Side-chain substitutions in a minibinder against a phage integrase SAM-like domain

The target was a phage integrase SAM-like domain-containing protein from Chromohalobacter beijerinckii. Its site was largely helical, with nonpolar and aromatic residues amid lysine and arginine side chains and adjoining loops.

Target sequence: MYDVSFLELVSRYAADKHLRPKSVSTYTAVVRLFRRYLGHEAYPSMVTRPMVIEWRTSIIRTPARPDGITEASWNNYVRHLKALYNFGIKHQLIACSHNPFLEVSVKQPKAPKKSLQPLQR

Starting binder, 93 residues: SEEERRKIEEGFNQFDQVIIRLNIIQEAEEAGEEEEDEEGRETEDDEAFFASFKKRAAAIMEMKSDSPELRALRERFKAAVAADELVMQVLSQ

Structure prediction before any mutation:
């Protein structure tokens, strides 16, 4: 079972997509956040969907965690990691065939501030 | 000093979260994608988020510990300020 590291995955993806430096910085920061949550070096293929959902629960803003991130920020992190996994699976850099970041995004609260009137029955 | 290590880890986490948010904002402004940005943009959330970051950054700078981890975190903050004007504005305000 042969996995590149998360950082090598970012390096390979950045080279393949010719990412601008700020985009590379963004992918790298998202990877740093996730690796720090994992608490030790883990291969990409070791990550499961339940682990991703536990991560979401640990960082999203709640009344008990007012410093947490918003749903929009979470969805952005997911977008970046999903892209890395799709790339790694396609190019056989990751030893698994499924992406643990599929369908873990959350609905963003989107309420117009003016004249919001939900439909009555 | 497990409490101190936890505070430092939270500092690294929040720092990376700020970098991601600032990079996304800057790229959107450079690309002129404001129409598409309305779907996921949250302005009040950004203000509270950056206020929380400023408070934590100050607390990190005021810690009296002399650990390698704390020194590394402080160096990360200094490098970001030197390299990114928007990060500097957030930290100074």
């Amino acid at each position: 079972m042969y996995d590149v590291s998360f950082l090598e995955l970012v390096s390979r993806y950045a080279a393949d997509k010719h990412l601008r430096p700020k985009s590379v910085s963004t992918y790298t920061a998202v990877v740093r956040l996730f690796r720090r949550y994992l608490g030790h070096e883990a291969y990409p293929s070791m990550v499961t969907r339940p682990m991703v959902i536990e991560w979401r629960t640990s960082i999203i803003r709640t009344p008990a965690r007012p410093d947490g991130i918003t749903e929009a920020s979470w969805n952005n992190y997911v977008r970046h990691l999903k892209a890395l996994y799709n790339f790694g699976i396609k190019h056989q850099l990751i030893a698994c065939s499924h992406n643990p970041f599929l369908e873990v995004s959350v609905k963003q609260p989107k309420a117009p501030k003016k004249s919001l009137q939900p439909l009555q029955r | 000093s497990e409490e101190e290590r936890r505070k430092i880890e939270e500092g690294f986490n929040q720092f990376d979260q700020v970098i991601i948010r600032l990079n996304i904002i800057q790229e959107a402004e450079e690309a002129g994608e404001e129409e598409e940005d309305e779907e996921g943009r949250e302005t009040e959330d950004d203000e509270a988020f950056f206020a929380s970051f400023k408070k934590r950054a100050a607390a990190i700078m005021e810690m009296k510990s002399d650990s390698p981890e704390l020194r590394a975190l402080r160096e990360r903050f200094k490098a970001a300020v030197a390299a990114d004007e928007l990060v500097m504005q957030v930290l100074s305000q």

Helix 1 of the binder lay across target Ala29, Val30, Leu33 and Tyr77, while helix 2 reached target Arg61, Asp67 and Thr70. All structures and binding effects described here were computed, and none was measured. Each mutant was built from and compared with the incumbent, the best design up to that point. Residues belong to the binder unless assigned to the target.

The first mutant combined Asn13 to Glu, Glu39 to Gln and Asp45 to Glu, and was a poorer predicted binder. Asn13 had rested against target Leu33 and hydrogen-bonded to target Arg36, whereas Glu13 only grazed them. At position 45, a salt bridge to target Arg61 gave way to a backbone hydrogen bond. Loop position 39 made no lasting contact in either form. No single substitution could be blamed.

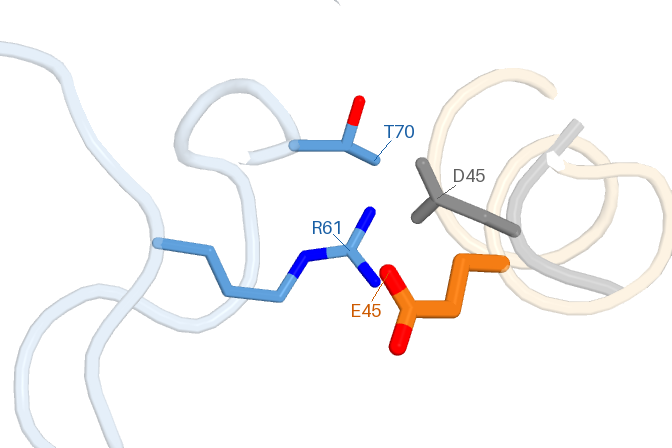
Asp45 to Glu near target Arg61 and Thr70, with the old side chain gray, the new one orange and target residues blue. These views use one predicted model apiece and draw its polar contacts as dashes; some don't hold up in repeat predictions, and the text doesn't count them.

With Ile20 to Leu, predicted affinity fell sharply. Ile20 had nestled among target Ala29, Val30, Leu33 and Tyr77, and the mutant could not be placed reliably. Since leucine is equally large and hydrophobic, the patch probably favored isoleucine's particular shape.

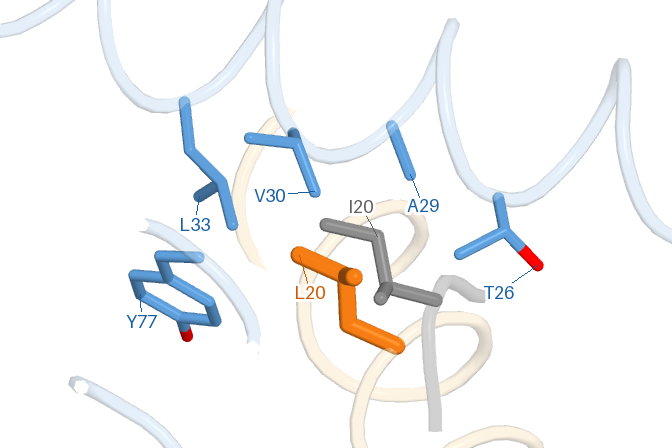
Ile20 to Leu among target Thr26, Ala29, Val30, Leu33 and Tyr77.

Asn13 to Gln gave a poorer predicted binder. The longer amide still met target Leu33 but lost the hydrogen bond to target Arg36. The binder moved, and that arginine's salt bridge passed from Asp16 to Glu9. Like the earlier glutamate, glutamine may have been too long here.

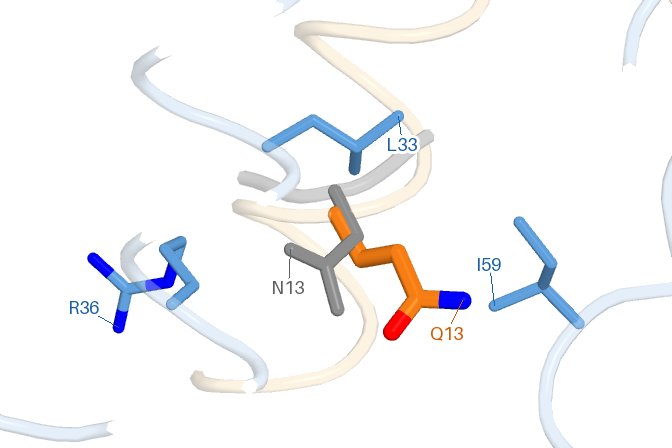
Asn13 to Gln beside target Leu33, Arg36 and Ile59.

Predicted affinity also fell for Phe12 to Tyr with Asp16 to Glu. Tyr12 made only glancing contact with target Arg36, against which Phe12 had lain. Glu16 stayed against target Arg32 and Leu33 but lacked the aspartate's salt bridges to target Arg32 and Arg36. Either loss could have mattered.

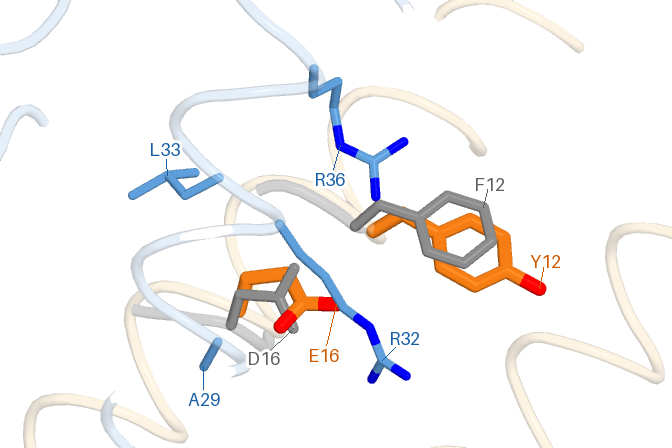
Asp16 to Glu and Phe12 to Tyr near target Arg32, Leu33 and Arg36.

Ile19 to Gln with Glu27 to Arg left predicted affinity about the same. Position 19 lost its contact with target Ala29. Arg27 maintained hydrogen bonding to target Ser23 but brought a positive charge near target Arg20. The binder repositioned and gained contacts, including a salt bridge from Glu44 to target Arg61, which may have compensated.

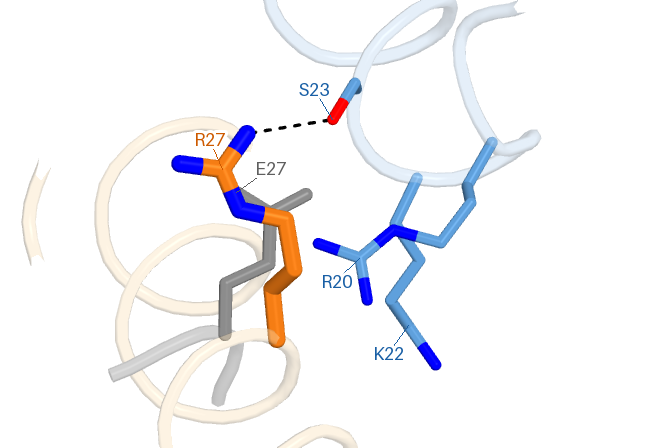
Glu27 to Arg near target Arg20, Lys22 and Ser23.

Arg76 to Met, in helix 3, made little difference to predicted binding. It removed a positive charge near target Arg32 and Arg36, and the methionine found no stable partner. Neither this relief nor new salt bridges elsewhere in the altered pose brought a net benefit.

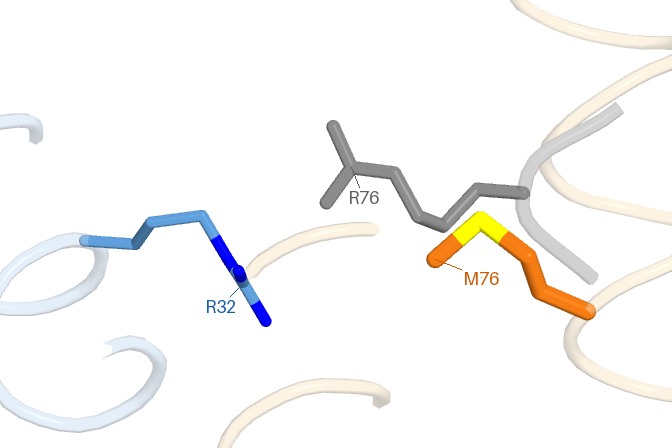
Arg76 to Met near target Arg32.

Asp84 to Asn produced a better predicted binder, which became the incumbent. This loop residue gave up its salt bridge to target Lys22 without forming a replacement, and the binder settled differently. The bridge was evidently dispensable, but the contacts did not explain the gain.

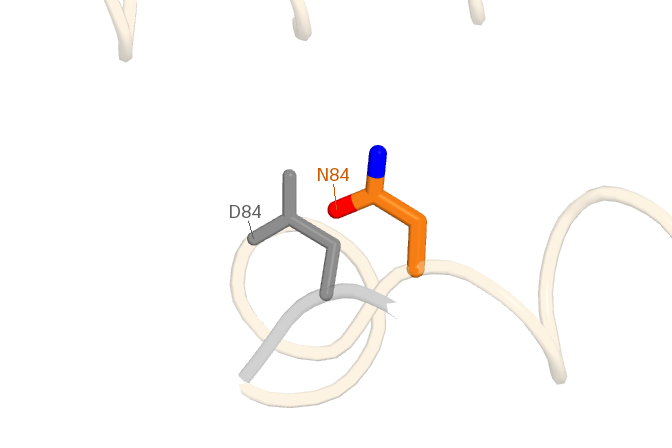
Asp84 to Asn, with the old binder laid onto the new pose and no target residue close enough to draw.

Predicted affinity held level with Asp45 to Glu and Leu86 to Ile. Asp45 had no persistent contact in this incumbent, and Glu45 only brushed target Arg61 and Thr70. In helix 4, position 86 lost a marginal contact with target Lys22, which gained a salt bridge from Glu30.

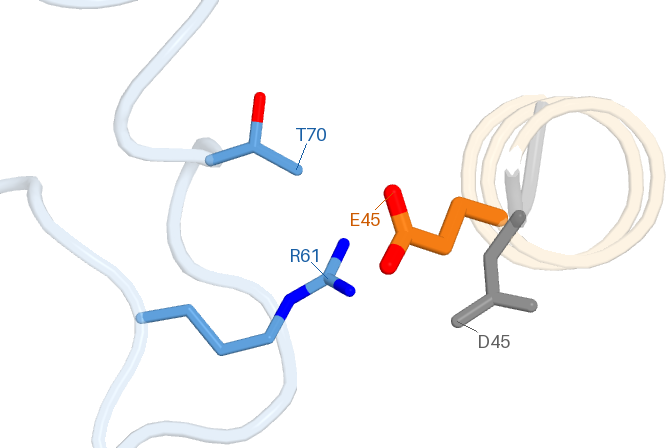
Asp45 to Glu beside target Arg61 and Thr70.

The Arg41 to Phe mutant was a poorer predicted binder. The loop arginine had only skimmed target Gln108, and the phenylalanine engaged nothing consistently. The binder shifted, but such slight contacts offered little explanation for the decline.

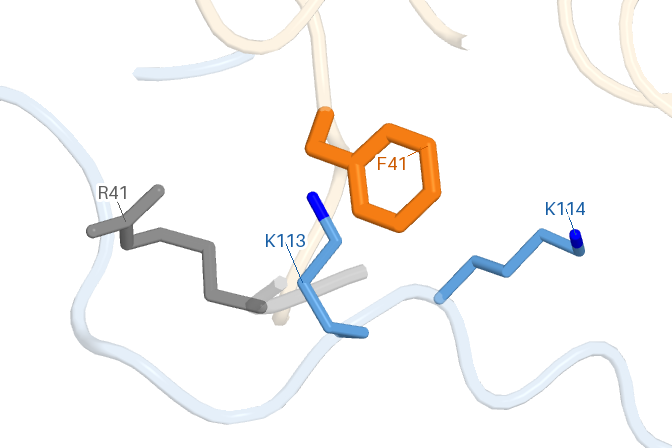
Arg41 to Phe near target Lys113 and Lys114, with the old binder laid onto the new pose.

Predicted affinity rose with Gln17 to Glu, and the substitution was carried forward. Gln17 had lain against target Leu33 and Ile69. Glu17 instead met target Tyr77 and hydrogen-bonded to it and to target Ser73. A carboxylate is a good acceptor for such hydroxyl groups, which may have helped, as may a new salt bridge from Glu27 to target Arg20.

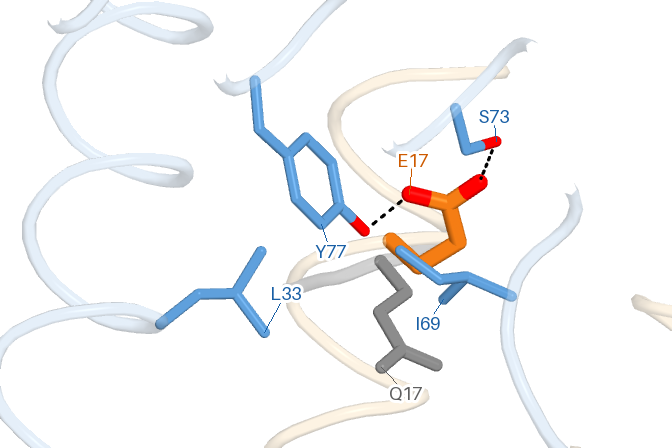
Gln17 to Glu among target Leu33, Ile69, Ser73 and Tyr77.

Glu47 to Leu, in helix 2, caused a large drop in predicted affinity. Neither side chain held a contact with the target, although the binding position changed. An indirect effect on the binder's own structure was possible, but the interface contacts gave no answer.

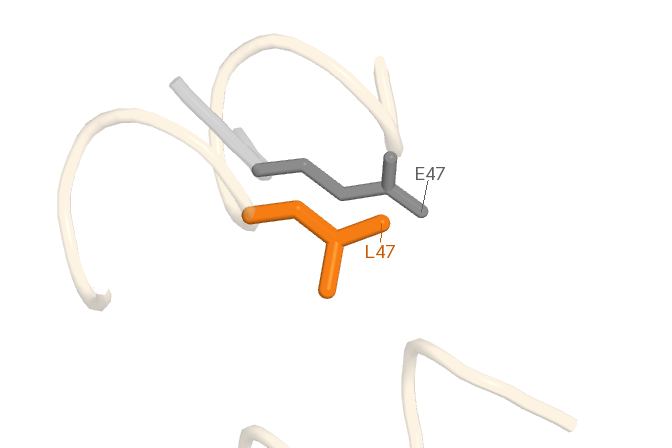
Glu47 to Leu, with the old binder laid onto the new pose and no target residue close enough to draw.

Phe15 to Leu with Ser65 to Thr made a better predicted binder, and both were retained. Neither position, in helix 1 and a loop respectively, engaged the target before or after. The gain could not be traced to a contact or to either substitution alone.

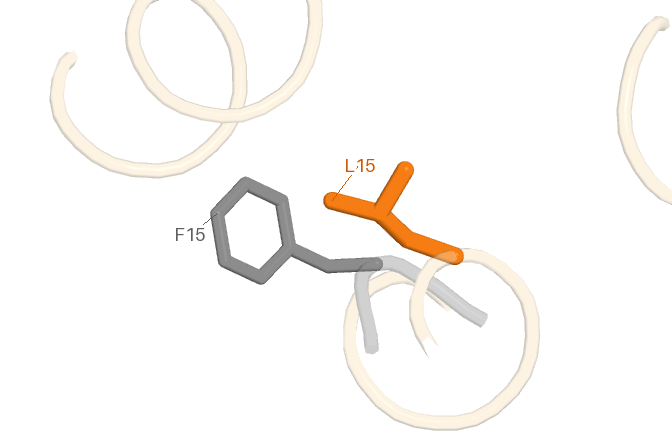
Phe15 to Leu, with no target residue close enough to draw.

For Lys7 to Glu, predicted affinity was essentially unchanged. This helix 1 position stayed clear of the target with either charge. Glu10 came near the like charge of target Asp67, without evident cost.

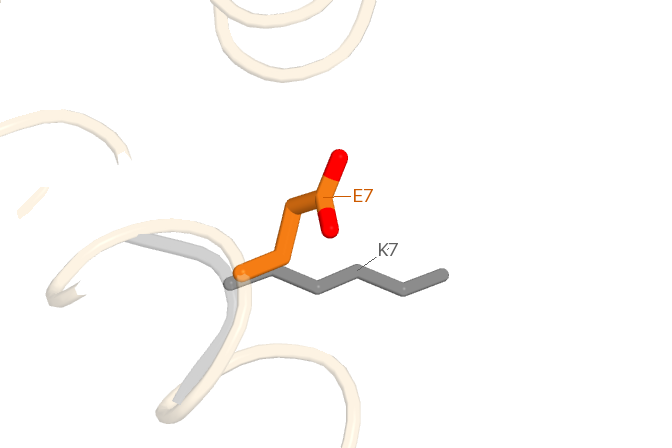
Lys7 to Glu, with no target residue close enough to draw.

Together, Glu9 to Lys, Glu42 to Leu and Phe49 to Met raised predicted affinity and gave a new incumbent. Lys9 lay against target Arg36, which Glu9 had only grazed, while Leu42 and Met49 made no sustained contact. Glu39 gained a hydrogen bond to target Asn76 and a salt bridge to target Arg79, possibly contributing to the rise. Glu17 traded its contacts with target Ser73 and Tyr77 for target Leu33, so its hydrogen bonds were apparently not essential. No substitution could take sole credit.

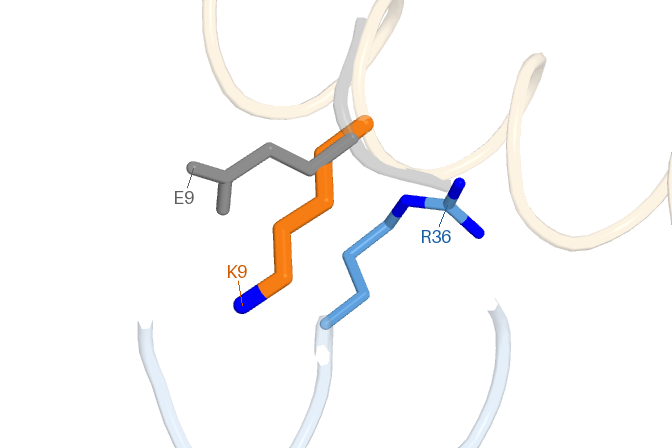
Glu9 to Lys beside target Arg36.

Asp16 to Gln was a far poorer predicted binder. Asp16 had touched target Ala29 and Leu33 while forming salt bridges to target Arg32 and Arg36, and the mutant yielded no trustworthy complex. Glutamine is both neutral and longer, suggesting that the arginines favored a short, negatively charged partner.

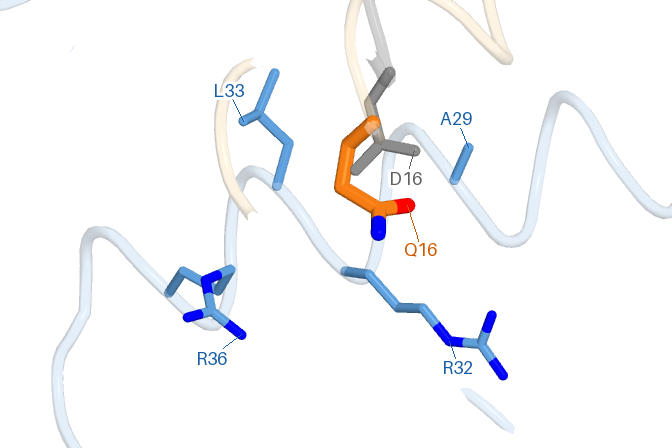
Asp16 to Gln near target Ala29, Arg32, Leu33 and Arg36.

Combining Glu17 to Asp, Gly32 to Ser and Arg41 to Lys lowered predicted affinity steeply, and the binder's placement became uncertain. Only Glu17 had been in regular contact, with target Leu33 and Ile69. Aspartate may have been too short to reach them, though the two loop substitutions could also have contributed.

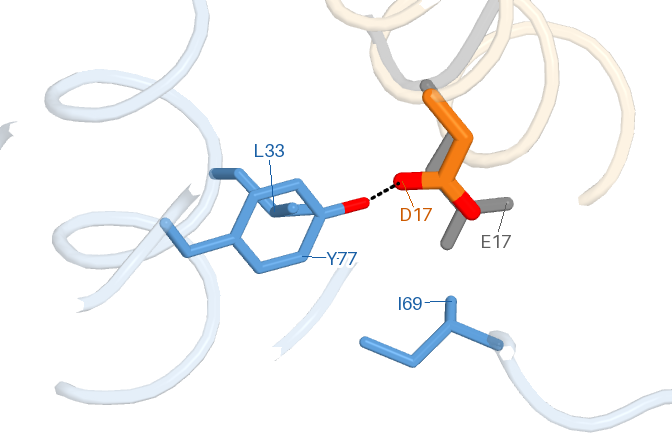
Glu17 to Asp near target Leu33, Ile69 and Tyr77.

The mutant with Asp16 to Leu, Glu17 to Leu and Glu39 to Asp was a much poorer predicted binder. Both leucines fitted against the target, with Leu17 also reaching target Tyr77, but position 16 lost its salt bridges. Asp39 kept the hydrogen bond to target Asn76 without bridging to target Arg79. Hydrophobic contact apparently could not replace the charge pairing.

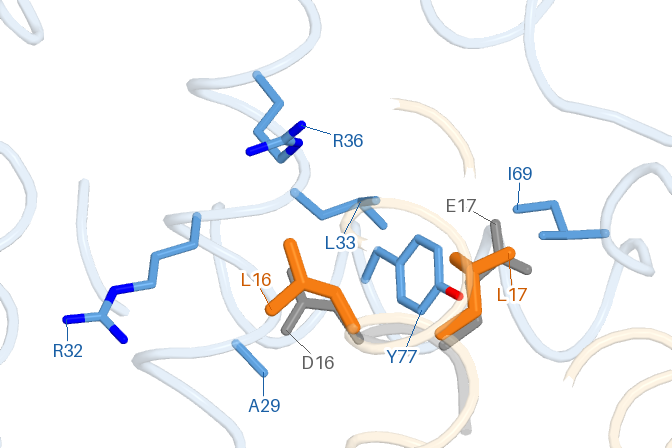
Asp16 to Leu and Glu17 to Leu among target Arg32, Leu33, Arg36, Ile69 and Tyr77.

Predicted affinity fell heavily with Ile20 to Pro and Gln26 to His, and no dependable binding arrangement emerged. Ile20 had covered target Ala29, Val30 and Tyr77, and Gln26 had hydrogen-bonded to target Lys22. Proline probably both disturbed helix 1 and filled the nonpolar patch poorly, although its effect was not isolated.

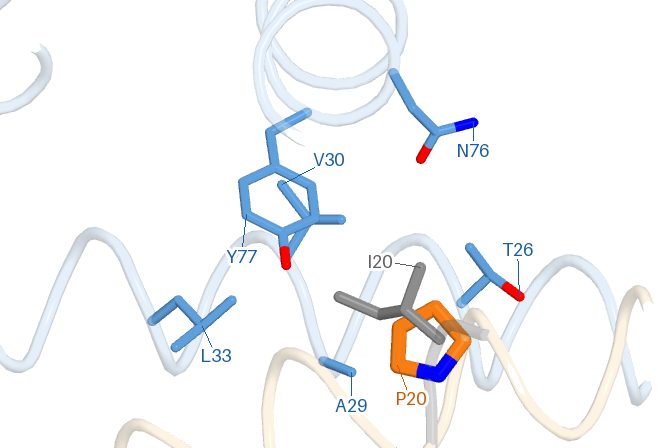
Ile20 to Pro near target Ala29, Val30 and Tyr77, with the mutant laid onto the earlier design's pose.

Gly32 to Leu with Arg56 to Glu gave a far poorer predicted binder. Loop position 32 stayed off the target, and position 56 lost a faint contact with target Asp67. Elsewhere, Arg76 approached the like charges of target Arg32 and Arg36, and Asn23 lost its contact with target Lys22. These changes did not clearly account for so large a fall.

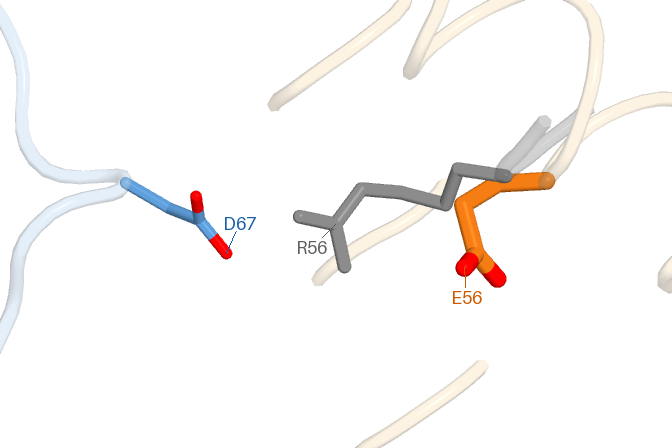
Arg56 to Glu near target Asp67.

The best design overall carried Glu9 to Lys, Phe15 to Leu, Gln17 to Glu, Glu42 to Leu, Phe49 to Met, Ser65 to Thr and Asp84 to Asn. It was a far better predicted binder than the start, with a confidently modelled interface.

Final binder: SEEERRKIKEGFNQLDEVIIRLNIIQEAEEAGEEEEDEEGRLTEDDEAMFASFKKRAAAIMEMKTDSPELRALRERFKAAVAANELVMQVLSQ

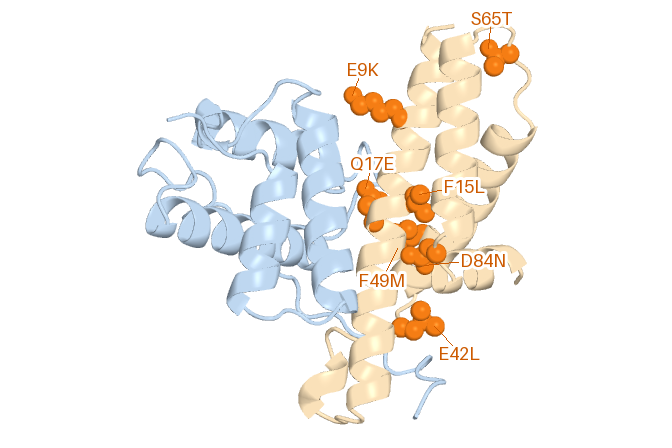
The whole final complex, with the target pale blue, the binder pale orange and side chains that differ from the start as orange spheres.

The predictions favored an interface carried by helix 1, with a short acid, Asp16, paired to target Arg32 and Arg36, and the β-branched Ile20 against target Ala29, Val30 and Tyr77. They preferred the short amide of Asn13 for hydrogen bonding to target Arg36, and glutamate over glutamine at position 17. Supporting contacts in the final model ran from Lys9 and Phe12 to target Arg36, and from Asn23, Gln26 and Glu27 to the region around target Lys22. Beyond the helix, the acids Glu39 and Asp45 paired with target Arg79 and Arg61, respectively. The predictions argued against lengthening residue 13, lengthening or neutralizing residue 16, reshaping residue 20, and introducing the hydrophobic side chains tried at positions 41 and 47.